# Shaping a minibinder against a CobQ/CobB/MinD/ParA domain

The target was a CobQ/CobB/MinD/ParA nucleotide binding domain-containing protein from Paracoccaceae. The site comprised a helical stretch and neighboring loops, approached by a 91-residue minibinder. All structures and binding effects here were computed, not measured.

Target sequence: MRTCMLDCAAGATQGDPMKTMTIAMQKGGAGKTALSRNLAALAAEEGQRVLLVDLDPQGTTRRWLTRRQADHPTMLDDDPEPGNLPEILPHLSSHFDLVVIDTPPQVPGWMQDVMGASDLVVIPSRASTDDLDAIGPTIGAASRAGVPFAFVMTMVNPQARLTDAAARELAQHGRVAPVNINNRIVYGEMGGAGQSVIEANNPDALAEMQRLWQYLKGVM

Starting binder: MKKKKSEKDLSSSEIKISISFIILLVAFRKNPTDKTLKKVKKQLEKFDKMIREMGPDDPDNKEEAEKVIKNMYKEFKKKVEEAEKKLKKKQ

Initially, the binder's first helix laid Ile19, Ile23 and Val26 across target Leu76, Pro80, Ile88, Leu92 and Phe96, with acidic Asp77, Asp78 and Glu87 alongside. Each trial modified the reference, meaning the best design up to that point. Substitutions always refer to the binder.

## 1. Ile19Phe/Met72Ile

Ile19Phe/Met72Ile came back with far lower predicted affinity. Binder Ile19 had nestled against target Leu76, Leu92 and Phe96, while Met72, on the third helix, touched target Leu6. The variant could not be placed reliably. An aromatic ring may have been too bulky at position 19, although Met72Ile could also have contributed.

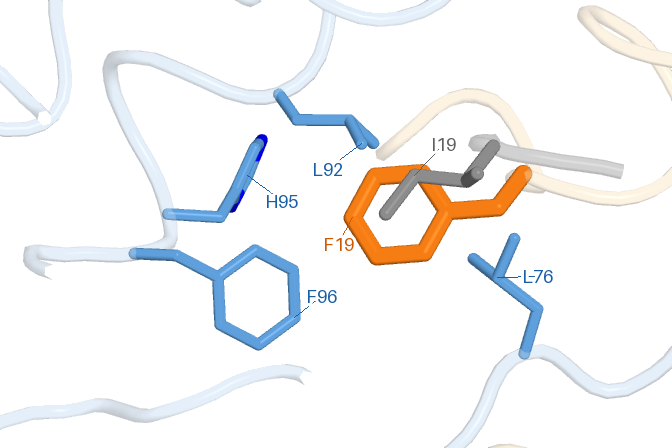
Ile19Phe near target Leu76, Leu92, His95 and Phe96, with the old side chain gray, the new one orange and target residues blue. Each close-up shows one of several predicted models, with close polar atoms joined by dashes; the discussion ignores those that don't recur across predictions.

## 2. Lys8Ala/Ile15Val/Lys30Glu

Once Lys8Ala/Ile15Val/Lys30Glu was introduced, the predicted interaction weakened. Binder Lys30 had formed a salt bridge with target Glu87, and glutamate put two negative charges together instead, the likeliest cause. In the shifted pose, Val15 kept target His95 and added Phe96, while Ala8 only grazed target Arg49.

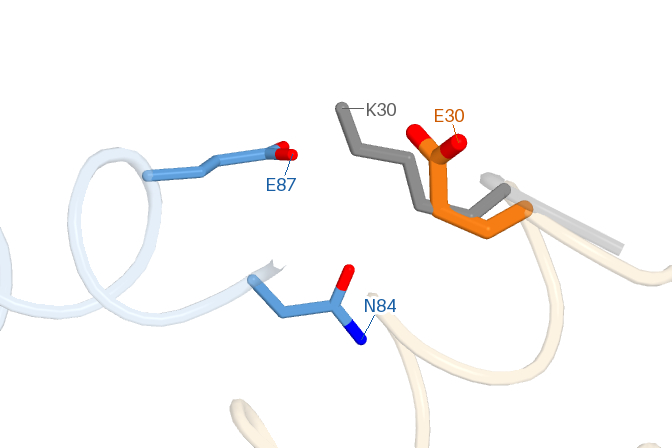
Lys30Glu beside target Asn84 and Glu87.

## 3. Ile15Thr/Lys79Ala

With Ile15Thr/Lys79Ala, the binder was predicted to hold the target about as tightly as the reference, which stayed in place. Thr15 retained the contact with target His95 and added Phe96, suggesting that a smaller, partly polar branched residue could serve here. Ala79 gave up only a glancing touch on target Met5.

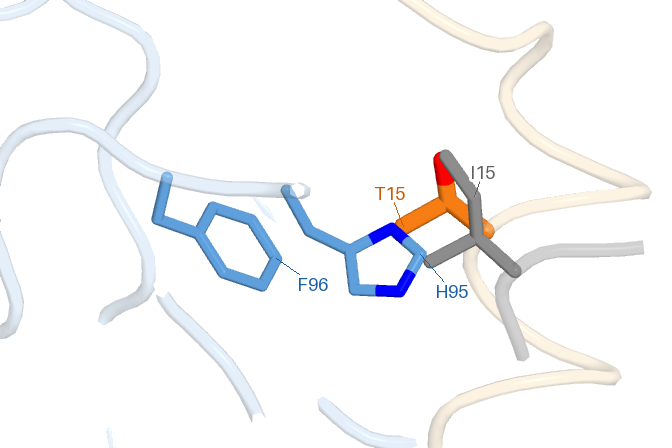
Ile15Thr beside target His95 and Phe96.

## 4. Ile19Asn/Ala27Val/Phe76Met

Predicted affinity fell steeply for Ile19Asn/Ala27Val/Phe76Met, and no dependable pose emerged. Asparagine put a polar amide where isoleucine had met the target's leucines and Phe96, probably a costly group to bury. Binder Ala27 had brushed target Asn84 and binder Phe76 had rested on target Met5, so those changes may have mattered too.

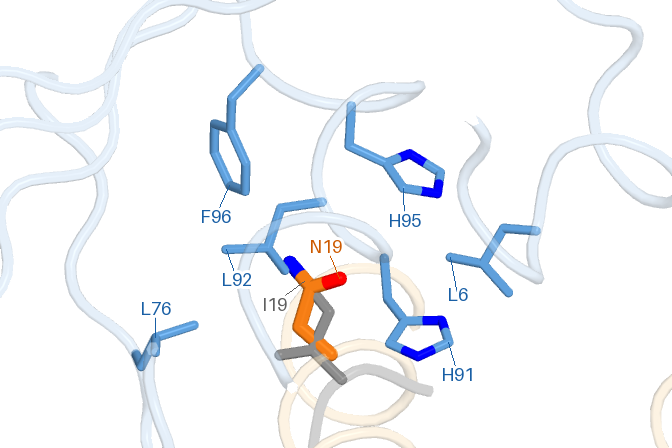
Ile19Asn laid onto the earlier design's pose, near target Leu76, Leu92, His95 and Phe96.

## 5. Ser6Asn/Asp58Pro

Introducing Ser6Asn/Asp58Pro strengthened the modelled interaction, and the variant became the reference. Neither loop position held a steady target contact before or after, so the contacts offered no direct explanation. The pose did move, bringing binder Ile23 against target Leu76 and binder Phe76 against target His91.

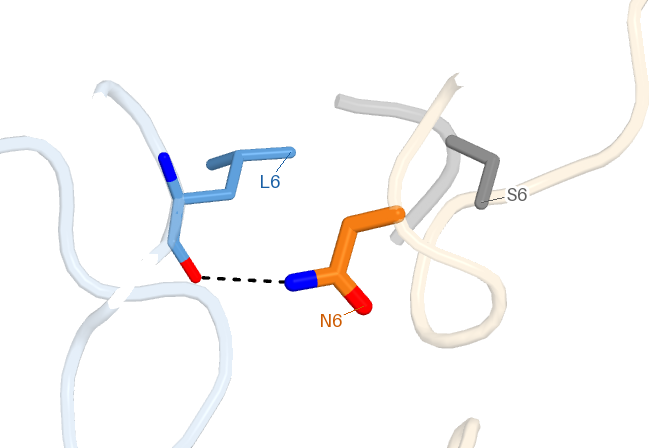
Ser6Asn near target Leu6, with the old binder laid onto the new pose.

## 6. Lys3Asn/Ile22Leu/Ile23Leu

The Lys3Asn/Ile22Leu/Ile23Leu binder was expected to bind far more loosely than the reference. Ile22 had lain against target Ile88 and His91, Ile23 against target Leu76, Pro80 and Ile88, and Lys3 against target Gly47. The variant had no trustworthy pose. Leucine is as hydrophobic as isoleucine but branches farther from the backbone, so shape may have been the problem.

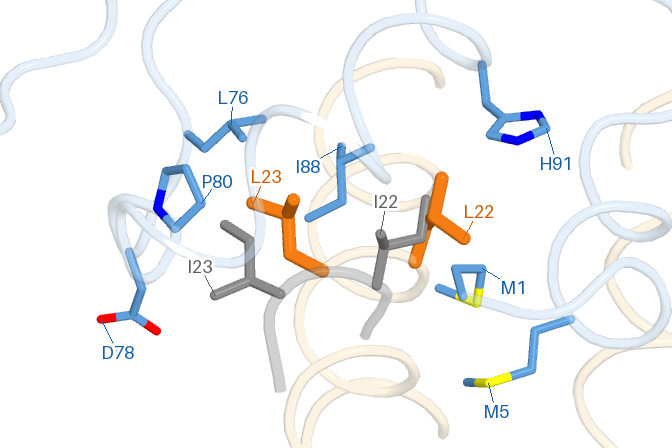
Ile23Leu and Ile22Leu among target Leu76, Pro80, Ile88 and His91.

## 7. Lys3Pro/Ala27Leu/Arg29His

Lys3Pro/Ala27Leu/Arg29His registered a large drop in predicted affinity. Pro3 lost target Gly47, His29 lost the salt bridge to target Glu87, and Leu27 pressed on target Asn84, which alanine had only skimmed. The binder shifted, gaining some contacts but losing those of Ile15, Lys16 and Ser20 with target His95, Asp77 and Asp78, respectively. The larger leucine may have displaced the helix.

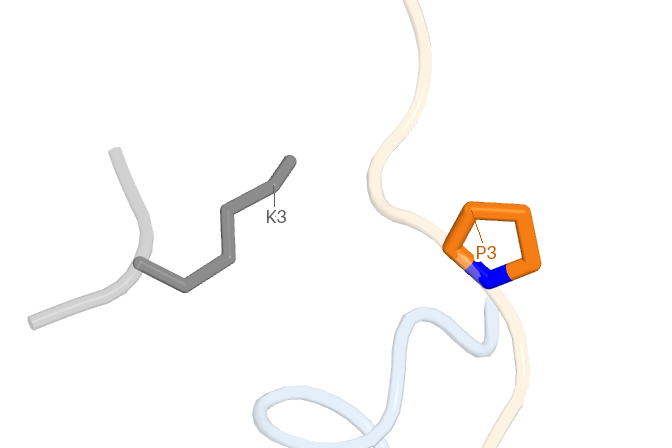
Lys3Pro, with the old binder laid onto the new pose and no target residue close enough to draw.

## 8. Lys8Trp/Ile23Trp/Phe76Ile

Once Lys8Trp/Ile23Trp/Phe76Ile was in place, the computed interaction weakened sharply and the pose became uncertain. Tryptophan plausibly overfilled the space Ile23 had occupied among target Leu76, Pro80 and Ile88. The trial also replaced the binder's Phe76, which had met target His91, and its Lys8, which had no steady partner.

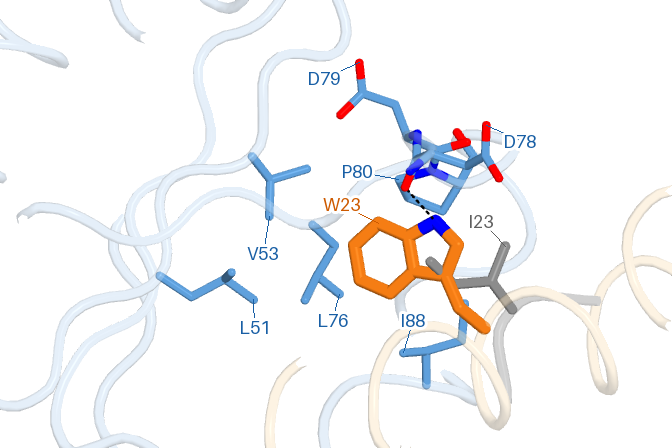
Ile23Trp near target Leu76, Asp78, Pro80 and Ile88.

## 9. Ser20Arg/Arg29Val

Ser20Arg/Arg29Val was predicted to bind much like the reference and was not kept. Arg20 turned serine's hydrogen bond with target Asp78 into a salt bridge, while Val29 gave up the bridge to target Glu87. Binder Lys16 also left target Asp77. Gains and losses may have cancelled, or neither bridge counted for much.

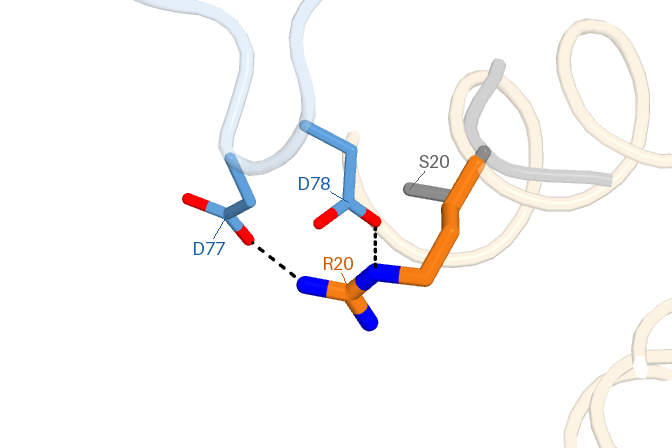
Ser20Arg beside target Asp77 and Asp78.

## 10. Met1Leu/Lys3Ser/Ile19Val

Predicted affinity rose with Met1Leu/Lys3Ser/Ile19Val, making this the new reference. Val19, a carbon smaller than isoleucine, still met target Leu76, Leu92 and Phe96. Ser3 let go of target Gly47, and position 1 remained without a steady contact. Binder Ser18 now rested on target His95, perhaps because valine let the helix settle differently, though its effect was not isolated.

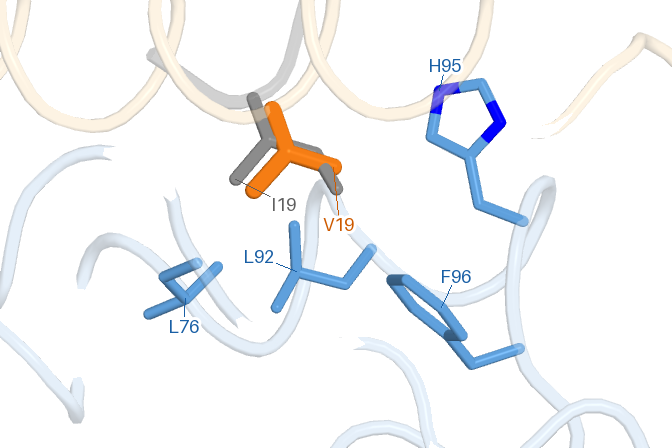
Ile19Val among target Leu76, Leu92, His95 and Phe96.

## 11. Ile23Met/Arg29Lys

After Ile23Met/Arg29Lys, the modelled interaction persisted essentially unaltered, as did the reference. Flexible Met23 kept target Pro80 and Ile88 but lost Leu76. Lys29 did not maintain arginine's salt bridge with target Glu87, again suggesting that this bridge was dispensable.

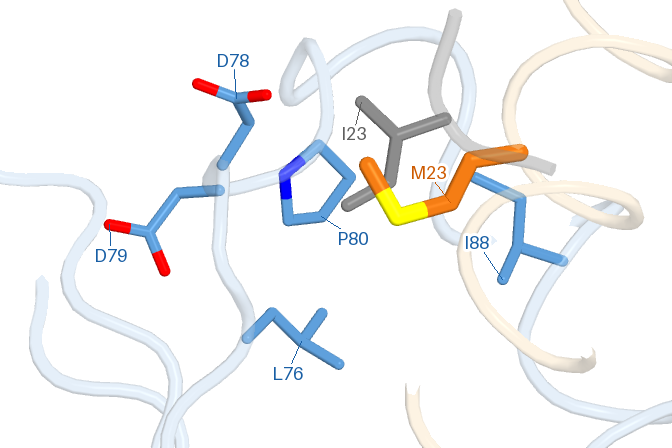
Ile23Met near target Leu76, Pro80 and Ile88.

## 12. Lys16Met/Ser18Ala/Ser20Lys

With Lys16Met/Ser18Ala/Ser20Lys, the binder was expected to grip far more loosely. Met16 kept target Thr74 and added Leu76, and Lys20 bridged to target Asp78, which serine had by then only brushed. Ala18, however, lost both its hydrogen bond and its packing with target His95. That loss, or removing the positive charge at position 16 near the target's aspartates, may have outweighed the gains.

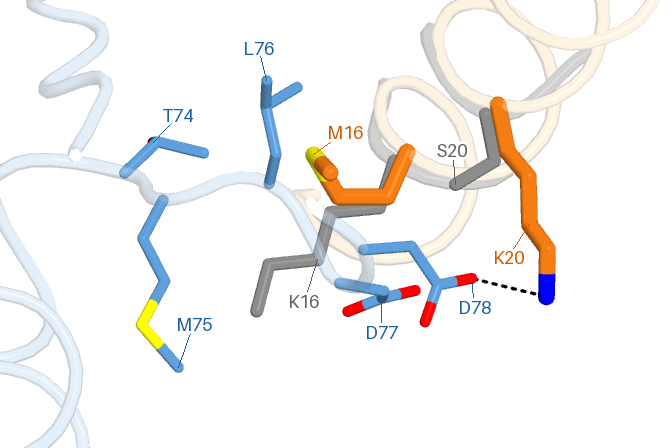
Lys16Met and Ser20Lys along target Thr74, Leu76, Asp77 and Asp78.

## 13. Glu7Leu/Ser12Thr/Lys30Arg

Glu7Leu/Ser12Thr/Lys30Arg raised predicted affinity and was carried forward. Where Glu7 had no steady partner, Leu7 lay against target Ser94 and His95 and made a backbone-to-backbone hydrogen bond with Ser94. Arg30 kept the bridge to target Glu87, and also packed against and hydrogen-bonded to target Asn84, as suits its broad guanidinium group. Thr12 just reached target Thr74.

Binder Val19 and Met72 gained contact with target His95, while binder Ser18 stopped packing on it and Ile22 left target Ile88. Both Leu7 and Arg30 were plausible contributors.

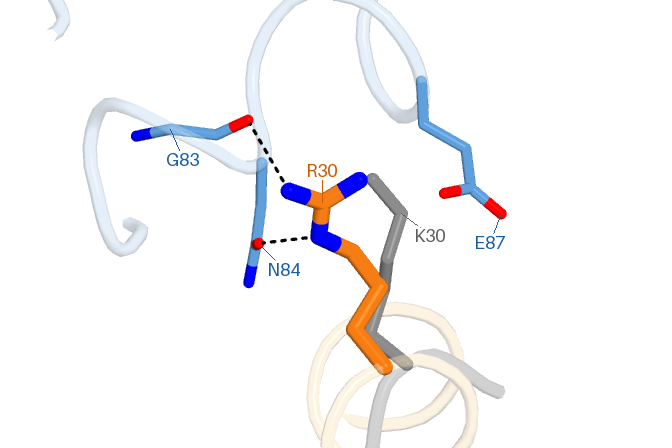
Lys30Arg beside target Gly83, Asn84 and Glu87.

## 14. Ile51Val/Ile69Leu

Once Ile51Val/Ile69Leu was introduced, the predicted interaction weakened. These positions, on the second and third helices, made no steady target contact in either design. The pose shifted, possibly through altered packing within the binder, but the contacts did not explain the decline.

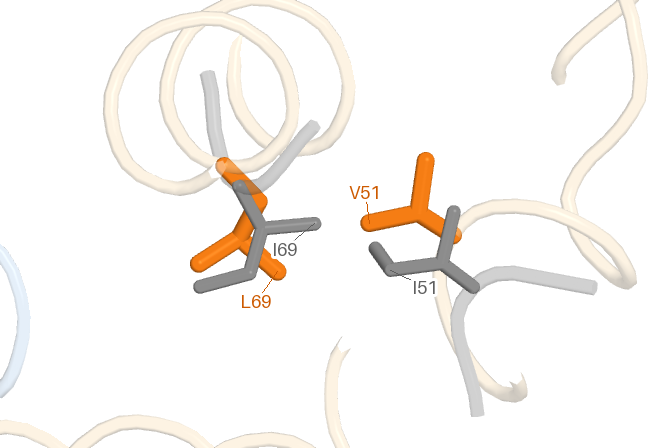
Ile69Leu and Ile51Val, with no target residue close enough to draw.

## 15. Lys5His/Ile23Val

The Lys5His/Ile23Val binder was predicted to bind about as well as the reference and did not replace it. Val23 preserved contacts with target Leu76, Pro80 and Ile88, and both it and binder Leu24 reached target Asp78. His5 made a backbone hydrogen bond to target Ser94, which lysine had only grazed. The extra contacts brought no clear benefit.

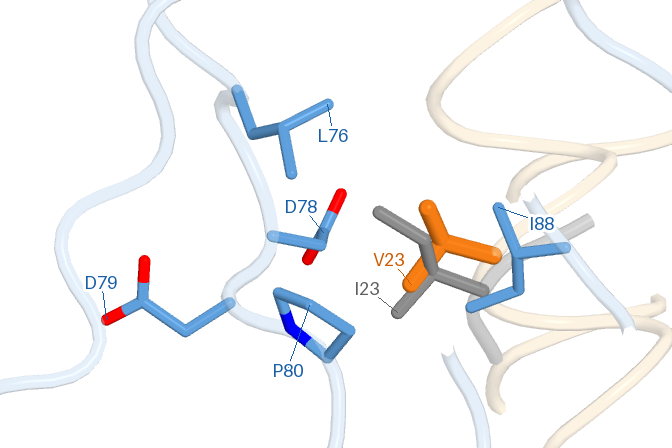
Ile23Val among target Leu76, Asp78, Pro80 and Ile88.

## The best design and what this target wants

The best design came from trial 13 and carried Met1Leu/Lys3Ser/Ser6Asn/Glu7Leu/Ser12Thr/Ile19Val/Lys30Arg/Asp58Pro. It was predicted to bind far better than the start, with a confidently modelled interface.

Final binder: LKSKKNLKDLSTSEIKISVSFIILLVAFRRNPTDKTLKKVKKQLEKFDKMIREMGPDPPDNKEEAEKVIKNMYKEFKKKVEEAEKKLKKKQ

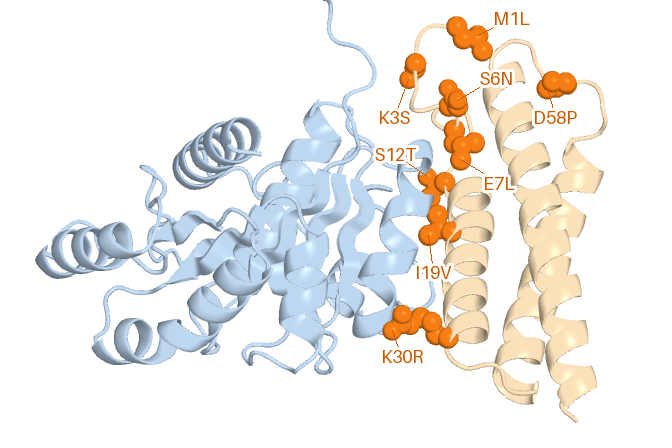
The final complex, with the target pale blue, the binder pale orange and side chains that differ from the start as orange spheres.

The predictions favored a helix presenting modest hydrophobic side chains at binder positions 15, 19, 22, 23 and 26. Valine suited position 19, against target Leu92, His95 and Phe96. Position 23 accepted isoleucine, valine or methionine against target Pro80 and Ile88, and position 15 tolerated threonine.

Around that strip, the favored design placed Arg30 against target Asn84 and Glu87, Lys16 against target Asp77, and Ser18 and Leu7 against target His95. The salt bridge from binder Arg29 appeared optional.

The predictions argued against a negative charge at binder position 30, phenylalanine or asparagine at 19, tryptophan at 23, leucines at 22 and 23, and loss of the Lys16 and Ser18 side chains. Changing Ile51 and Ile69, away from the interface, was also unfavorable. Every trial combined substitutions, so each single-position preference remains an inference.